# Designing a minibinder for a bacterial VOC family protein

The target is a bacterial VOC family protein: MACDRIDHIAIPVSDVAQAVSWYRQQFRCAVTYEDATWAMLEFANLRLAFVLPEQHPPHIAFRHPQAATFGPLKTHRDGTRSCYTSDIAGNVIEMLQDEPVN

The starting binder is: GPDEEEEEELEELRAELRALRAKLEAKVIEIMKKEKKASSSSKKKAYKKAKVEVWNAMDYVDTQLDDVAFLLAALRQ

This is the structural model for those sequences.
Amino acid sequence: MACDRIDHIAIPVSDVAQAVSWYRQQFRCAVTYEDATWAMLEFANLRLAFVLPEQHPPHIAFRHPQAATFGPLKTHRDGTRSCYTSDIAGNVIEMLQDEPVN
Amino acid sequence: GPDEEEEEELEELRAELRALRAKLEAKVIEIMKKEKKASSSSKKKAYKKAKVEVWNAMDYVDTQLDDVAFLLAALRQ
Repeated sequence: MACDRIDHIAIPVSDVAQAVSWYRQQFRCAVTYEDATWAMLEFANLRLAFVLPEQHPPHIAFRHPQAATFGPLKTHRDGTRSCYTSDIAGNVIEMLQDEPVN
Repeated sequence: GPDEEEEEELEELRAELRALRAKLEAKVIEIMKKEKKASSSSKKKAYKKAKVEVWNAMDYVDTQLDDVAFLLAALRQ
């Protein structure tokens, strides 16, 4: 049985550059994006993001075949489409549209 | 010319989007404070839902800001 994919985890930090530096010292990972309000690290099995929570939501992002059922999707510049919602326990999650191959 | 007029319109739009984003950011901060002080789980859940709505709005504004930045860069080539 093929399992669905978690796309990334975004955890809250108070200082993005400090968090990037600390994680890079502890782990072998690549920085794929970084600015003052958020960053993304690539690990072998997962992408890990850091966010300032007043600027960007802390969340777990899932790939979902019908993400639009959870709300209007926003199309980002990289072509991905997603929205934020909450699970039944109130945790913030992102539903990332799992795009079919054309 | 028409490129200079379009550039001015895009700059004005960028300023308006930035102002809107600042208001949404302030709203997130306000909701985070209320959520921290809320005494019941039902109030905390309501504030979490409100944050999601504001974060979705901020995300939309950010996609518009990205588009404007791209168009301005193209005009300035």

Every structure here is predicted, and every verdict on binding is computed from those structures rather than measured.

## 1. R21→K, M58→R, D59→N and F70→L

Problem: Is a design with R21→K, M58→R, D59→N and F70→L predicted to bind worse than the starting binder?

Solution: Yes, worse. Originally, R21 on the binder's first helix hydrogen-bonds to target Q55. On the second helix, M58 touches that same glutamine, D59 meets target K74 and Y84, and F70 lies against target R77. The variant has no reliable placement, so we cannot single out a culprit. The starting binder remains the working design.

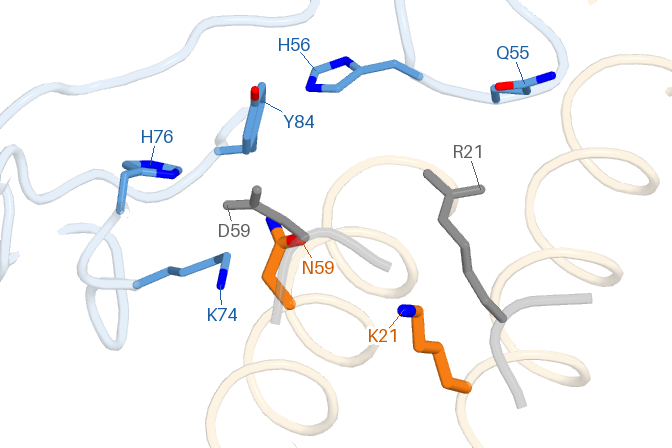
D59→N and R21→K near target Q55, K74 and Y84, with old side chains gray, new ones orange and target residues blue. The close-ups each come from a single predicted structure, whose polar contacts are dashed; the text counts only contacts that most of the models share.

## 2. M32→H

Problem: Does M32→H sacrifice predicted binding strength?

Solution: Yes, strength is sacrificed. M32, on the first helix, rests against P53 in a target loop. With histidine, the binder's position becomes uncertain. A stiffer, more polar ring may suit that spot less well than flexible methionine.

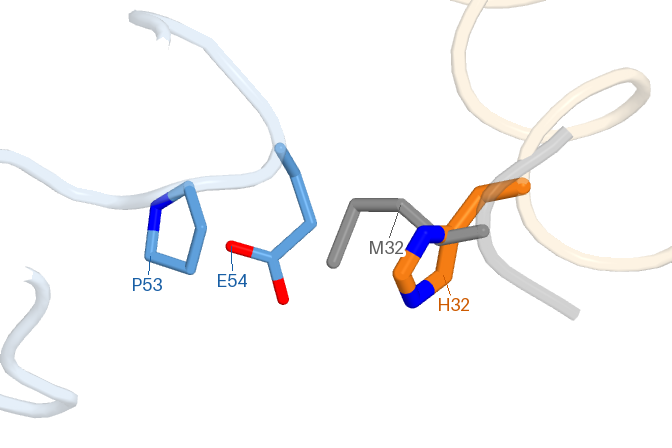
M32→H beside target P53 and E54.

## 3. W55→V

Problem: What is your best estimate: does W55→V strengthen, weaken or preserve binding?

Solution: It weakens binding, by this estimate. W55, on the second helix, hydrogen-bonds to the backbone of target P53 and covers target P57, P58 and V92. The valine design finds no dependable fit, plausibly because its short side chain can neither span that surface nor donate the bond.

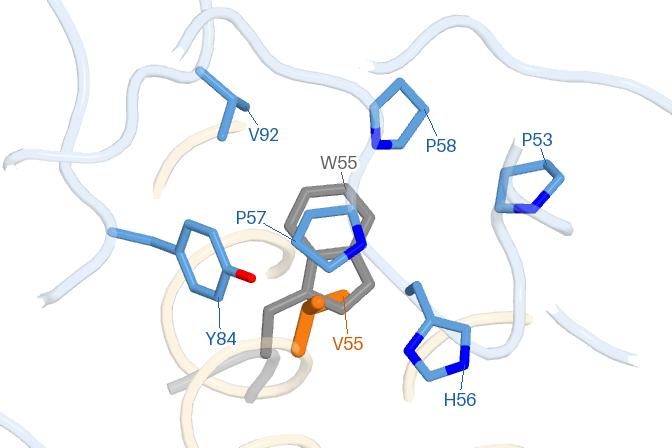
W55→V laid onto the earlier design's pose, near target P53, P57, P58 and V92.

## 4. E25→R

Problem: How does E25→R compare with the working design?

Solution: It probably outperforms it. E25, on the first helix, hydrogen-bonds to target Q55, whereas arginine lies against neighbouring E54. Removing a negative charge near that target glutamate may be the benefit. R25 joins the working design.

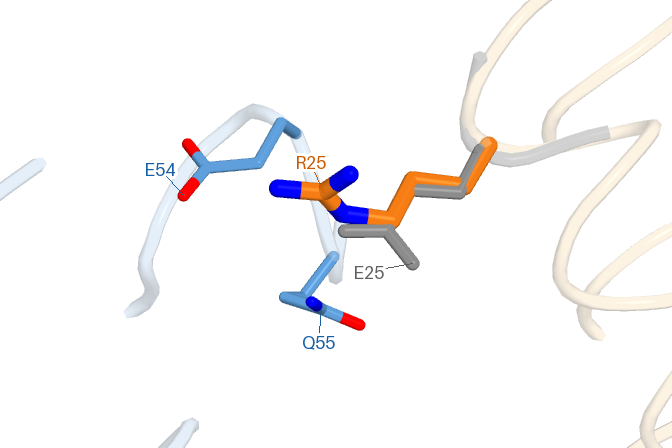
E25→R beside target E54 and Q55.

## 5. R21→Q, K45→I, D59→I and F70→W

Problem: Are R21→Q, K45→I, D59→I and F70→W together harmful or helpful to the modelled complex?

Solution: Very harmful. In the working design, R21 bonds to target Q55, K45 grazes target I88, D59 meets target Y84 and F70 contacts target R77. No trustworthy arrangement emerges afterwards. Replacing the polar R21 and D59 could matter, but we cannot separate the changes.

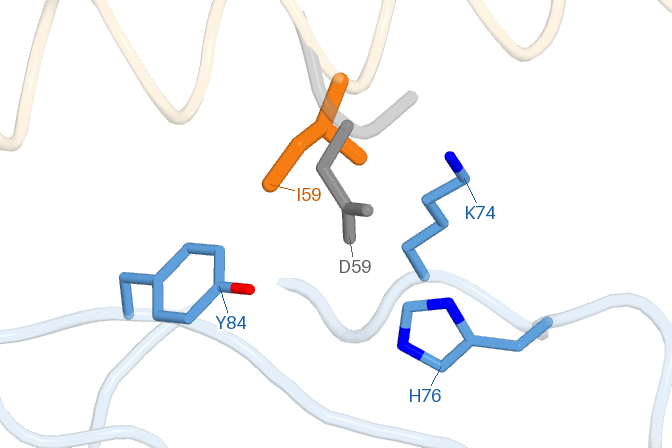
D59→I near target K74, H76 and Y84.

## 6. M58→L

Problem: Is the M58→L design expected to bind worse than the working design?

Solution: Yes, far worse. M58 lies against target Q55, and with leucine the binder cannot be placed with confidence. Both side chains are hydrophobic, so the fit may depend on methionine's slender, unbranched shape.

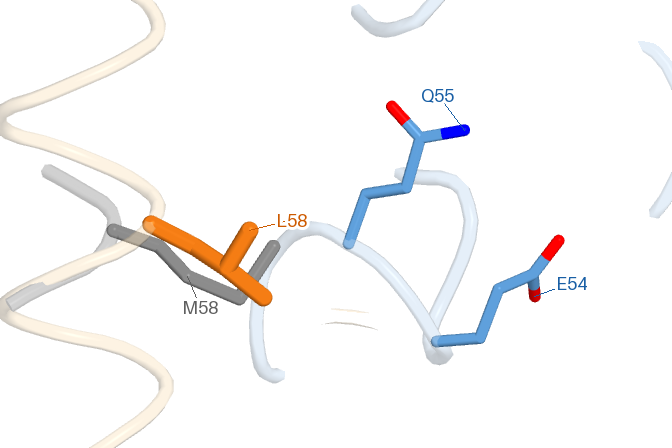
M58→L beside target E54 and Q55.

## 7. V52→I, D59→Y, Y60→Q and F70→Y

Problem: Do V52→I, D59→Y, Y60→Q and F70→Y cost predicted binding strength?

Solution: Yes, they do. On the target's strands, I52 keeps valine's contact with V92 but trades Y84 and T85 for S86. Y59 still meets target Y84, adds K74 and H76, and hydrogen-bonds to H76 and S82. Q60 only brushes target K74, where tyrosine sat closely. Y70 stays against target R77, and binder M32 reaches target E54. The losses at 52 and 60 may outweigh the gains: new hydrogen bonds do not guarantee a better design.

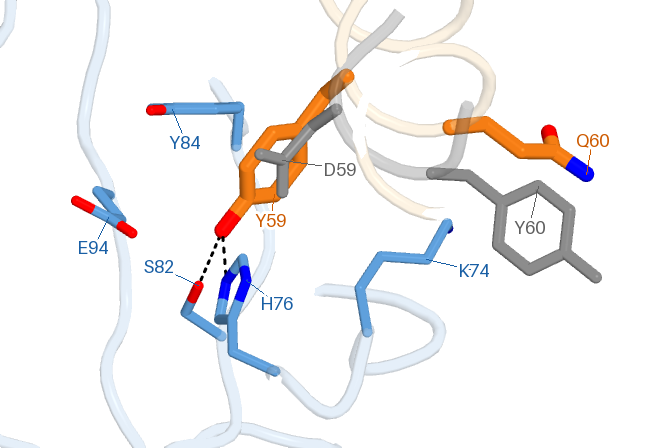
D59→Y and Y60→Q near target K74, H76, S82 and Y84.

## 8. T63→I

Problem: Would you estimate that T63→I strengthens, weakens or preserves binding?

Solution: It strengthens binding, by this estimate. T63, on the second helix, touches target H76. Isoleucine reaches K74 on the same strand as well, and binder N56 regains a hydrogen bond to that lysine. The larger nonpolar side chain probably covers the histidine ring and lysine's hydrocarbon stem better. We keep I63.

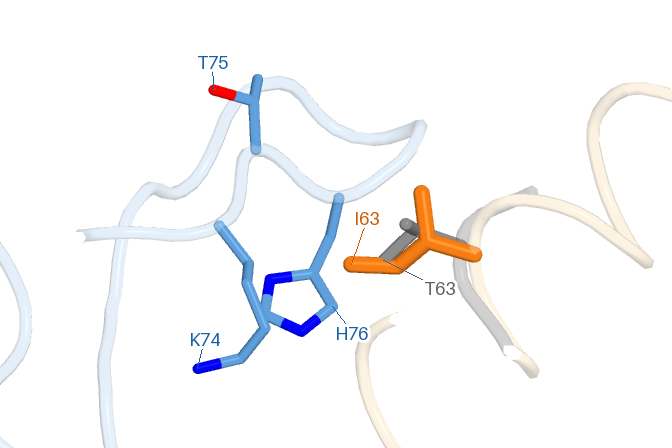
T63→I beside target K74, T75 and H76.

## 9. E12→A, K45→L, W55→Y and F70→Y

Problem: How does a design with E12→A, K45→L, W55→Y and F70→Y compare with the working design?

Solution: It probably outperforms it. L45 settles against target A89, where lysine only skimmed I88. Y55 preserves the hydrogen bond to the target's P53 backbone and the contacts with H56 and P57, though it loses P58. Y70 stays against target R77, and position 12 has no lasting contact either way. Leucine may suit its nonpolar neighbour, but no change can claim the credit alone. All four carry forward.

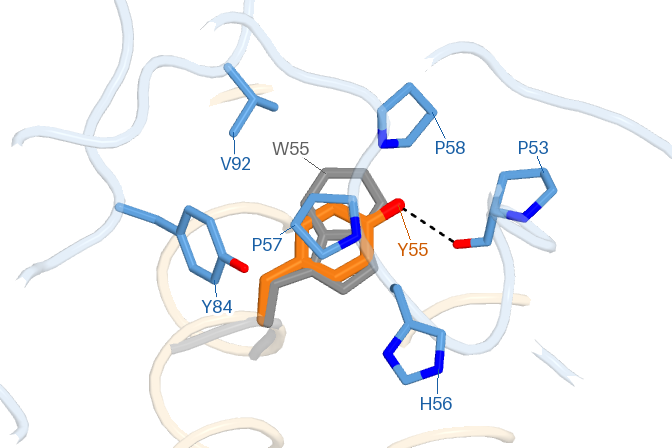
W55→Y near target P53, H56, P57 and P58.

## 10. V28→L

Problem: Is V28→L harmful or helpful to the predicted complex?

Solution: Neither; it is roughly neutral. Either side chain on the first helix touches target E54, but with leucine, binder R25 and M32 no longer nestle against it. The extra bulk seems merely to redistribute contact. V28 stays.

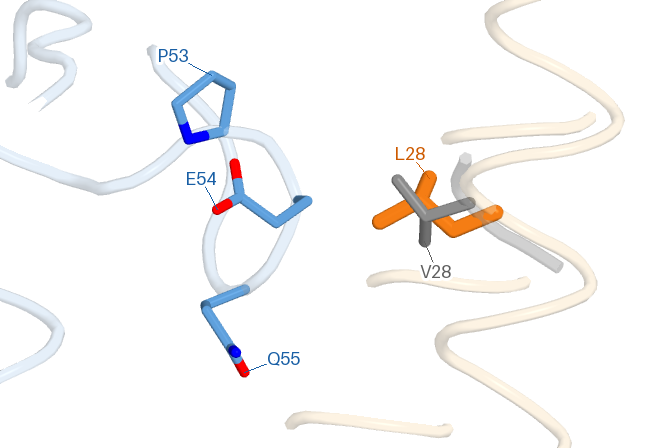
V28→L beside target P53, E54 and Q55.

## 11. A15→V

Problem: Is the A15→V design predicted to bind worse than the working design?

Solution: No, they are comparable. Neither residue at this first-helix position makes sustained contact with the target, which probably explains the tie. We retain A15.

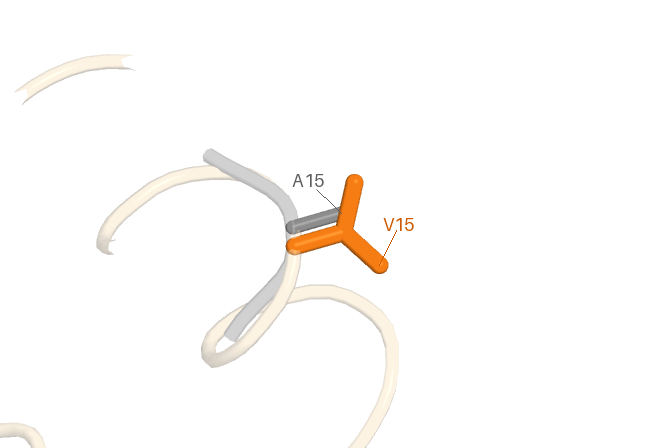
A15→V, with no target residue close enough to be drawn.

## 12. N56→L

Problem: Does N56→L give up predicted binding strength?

Solution: Yes, a great deal. N56, on the second helix, hydrogen-bonds to target K74 and the backbone of target Y84. Leucine still touches Y84, but bonds to K74 only through its own backbone. Binder V52 also shifts from target Y84 and T85 toward S86, and binder D59 loses close contact with target K74. Asparagine's amide, both donor and acceptor, appears to align this region in a way a similarly sized hydrocarbon cannot.

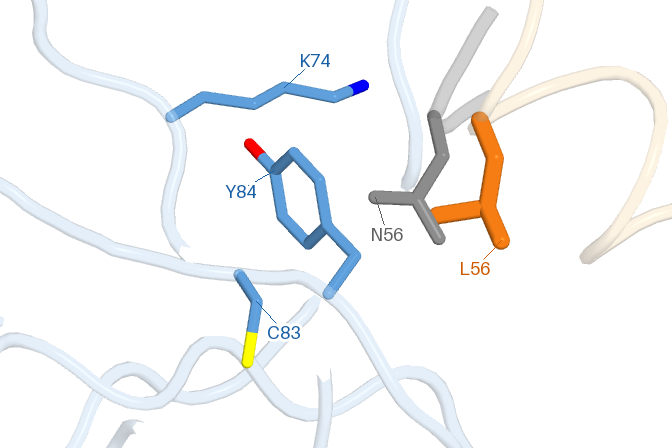
N56→L beside target K74, C83 and Y84.

## 13. R21→Q, K48→R, Y55→W and Y70→R

Problem: By your best estimate, do R21→Q, K48→R, Y55→W and Y70→R strengthen, weaken or preserve binding?

Solution: They weaken it greatly, by this estimate. Q21 loses arginine's hydrogen bonds to target Q55, and R70 brings a positive charge close to target R77. The binder's salt bridges from R25 to target E54 and from D67 to target R77 disappear, as does D59's hydrogen bond to target H76.

There are gains: R48 stays against target G90 while bonding to the A89 backbone, and W55 adds target P58 and V92. Repulsion and lost polar contacts plausibly outweigh these, though no change is isolated.

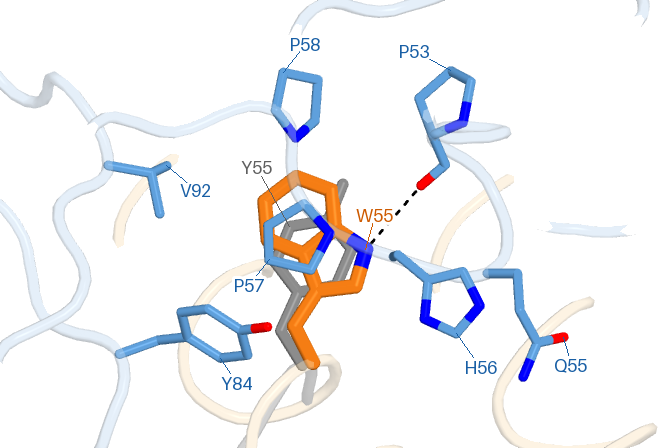
Y55→W near target P53, H56, P57, P58 and V92.

## 14. D67→N

Problem: How does D67→N fare against the working design?

Solution: It probably underperforms by a wide margin. D67, on the second helix, forms a salt bridge with R77 in a target loop. With asparagine, the prediction settles on no convincing complex. The shape is nearly unchanged, which points to the negative charge as the important feature.

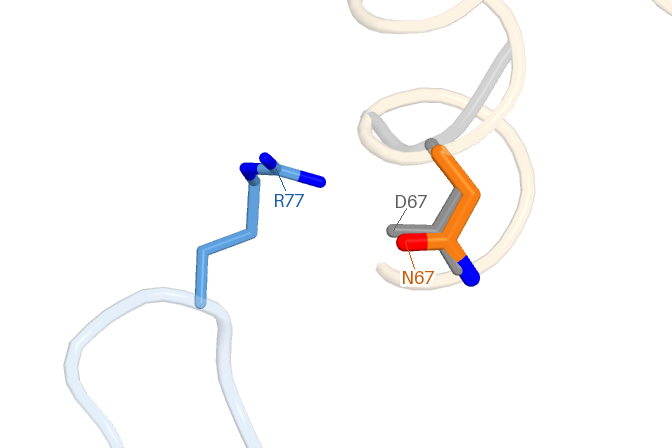
D67→N laid onto the earlier design's pose, beside target R77.

## 15. E6→R

Problem: Does E6→R harm or help the modelled complex?

Solution: Neither, to any clear degree. Position 6, near the binder's N-terminus, has no persistent target contact with either residue, so even a charge reversal seems to matter little. E6 remains.

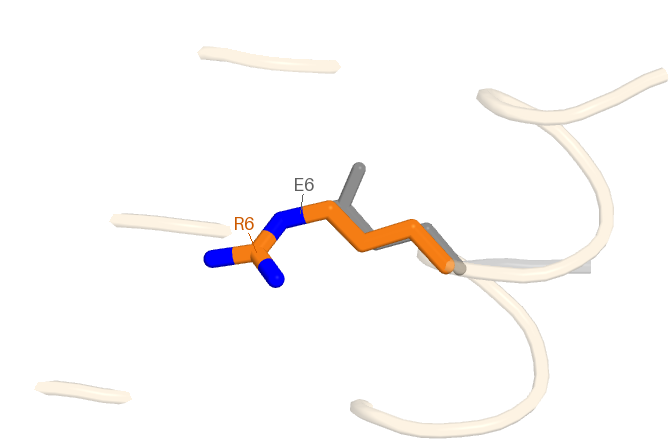
E6→R, with no target residue near enough to be shown.

## 16. R25→Q

Problem: Is the R25→Q design expected to bind worse than the working design?

Solution: No, about equally well. R25 forms a salt bridge with target E54. Glutamine instead hydrogen-bonds to target Q55, while binder M32 slips away from E54. The bridge thus looks dispensable, and arginine's earlier advantage may come mainly from removing glutamate's charge. R25 stays.

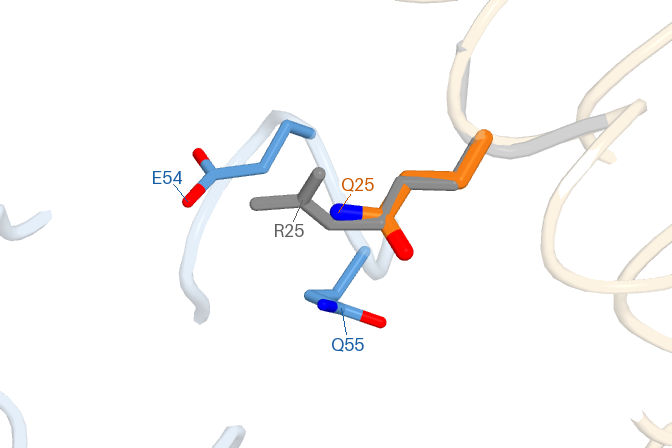
R25→Q beside target E54 and Q55.

## 17. P2→A, E8→A, D59→E and Y60→G

Problem: Do P2→A, E8→A, D59→E and Y60→G sacrifice predicted binding strength?

Solution: No, strength is roughly preserved. Positions 2 and 8 make no regular target contact. E59 lies against target K74, H76 and Y84, but loses aspartate's salt bridge to K74 and hydrogen bond to H76, and approaches the like-charged target E94. G60 retains only slight contact with target K74. The contacts do not explain why these losses cost so little. The working design stands.

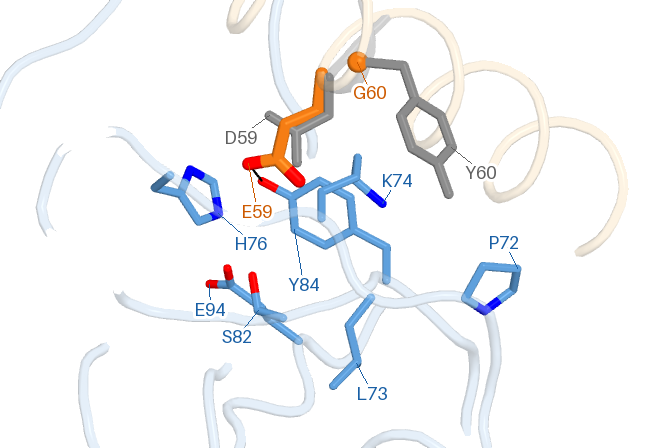
D59→E and Y60→G near target K74, H76, Y84 and E94.

## What this target wants from a binder

The best is design 9, which carries E12→A, E25→R, K45→L, W55→Y, T63→I and F70→Y. It has a confidently modelled interface and is predicted to bind far better than the starting binder.

Its sequence is: GPDEEEEEELEALRAELRALRAKLRAKVIEIMKKEKKASSSSKKLAYKKAKVEVYNAMDYVDIQLDDVAYLLAALRQ

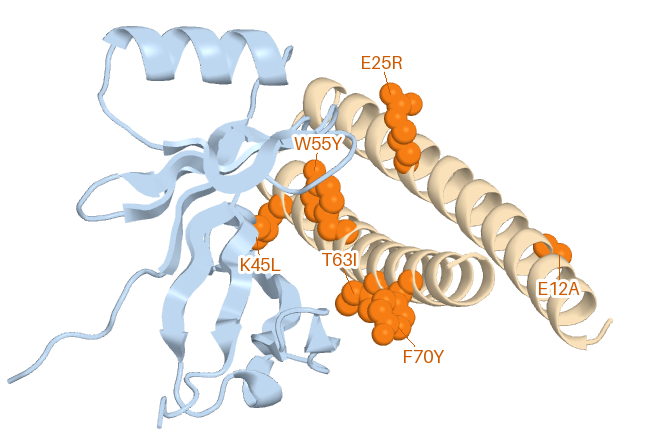
The whole final complex, with the target pale blue, the binder pale orange and side chains that differ from the start as orange spheres.

Along the target's strands, the predictions favor an amide at binder position 56, bonding to target K74 and the Y84 backbone, and isoleucine at 63, covering target K74 and H76. At target R77 they favor a negative charge at binder position 67. Aromatic Y70 sits alongside, where a positive charge is suspect.

Along the target's P53 to P58 loop, they favor an aromatic hydrogen-bond donor at binder position 55, methionine at 32 and 58, and arginine or glutamine rather than glutamate at 25. Binder R21, L45 and V52 look worth keeping, though they are tested only in combination. Binder positions 6, 15 and 28 tolerate the changes tried, as do 59 and 60 in one pairing.

Above all, the predictions argue against stripping the amide from 56, neutralizing 67, branching 58, shrinking 55 to valine or putting histidine at 32.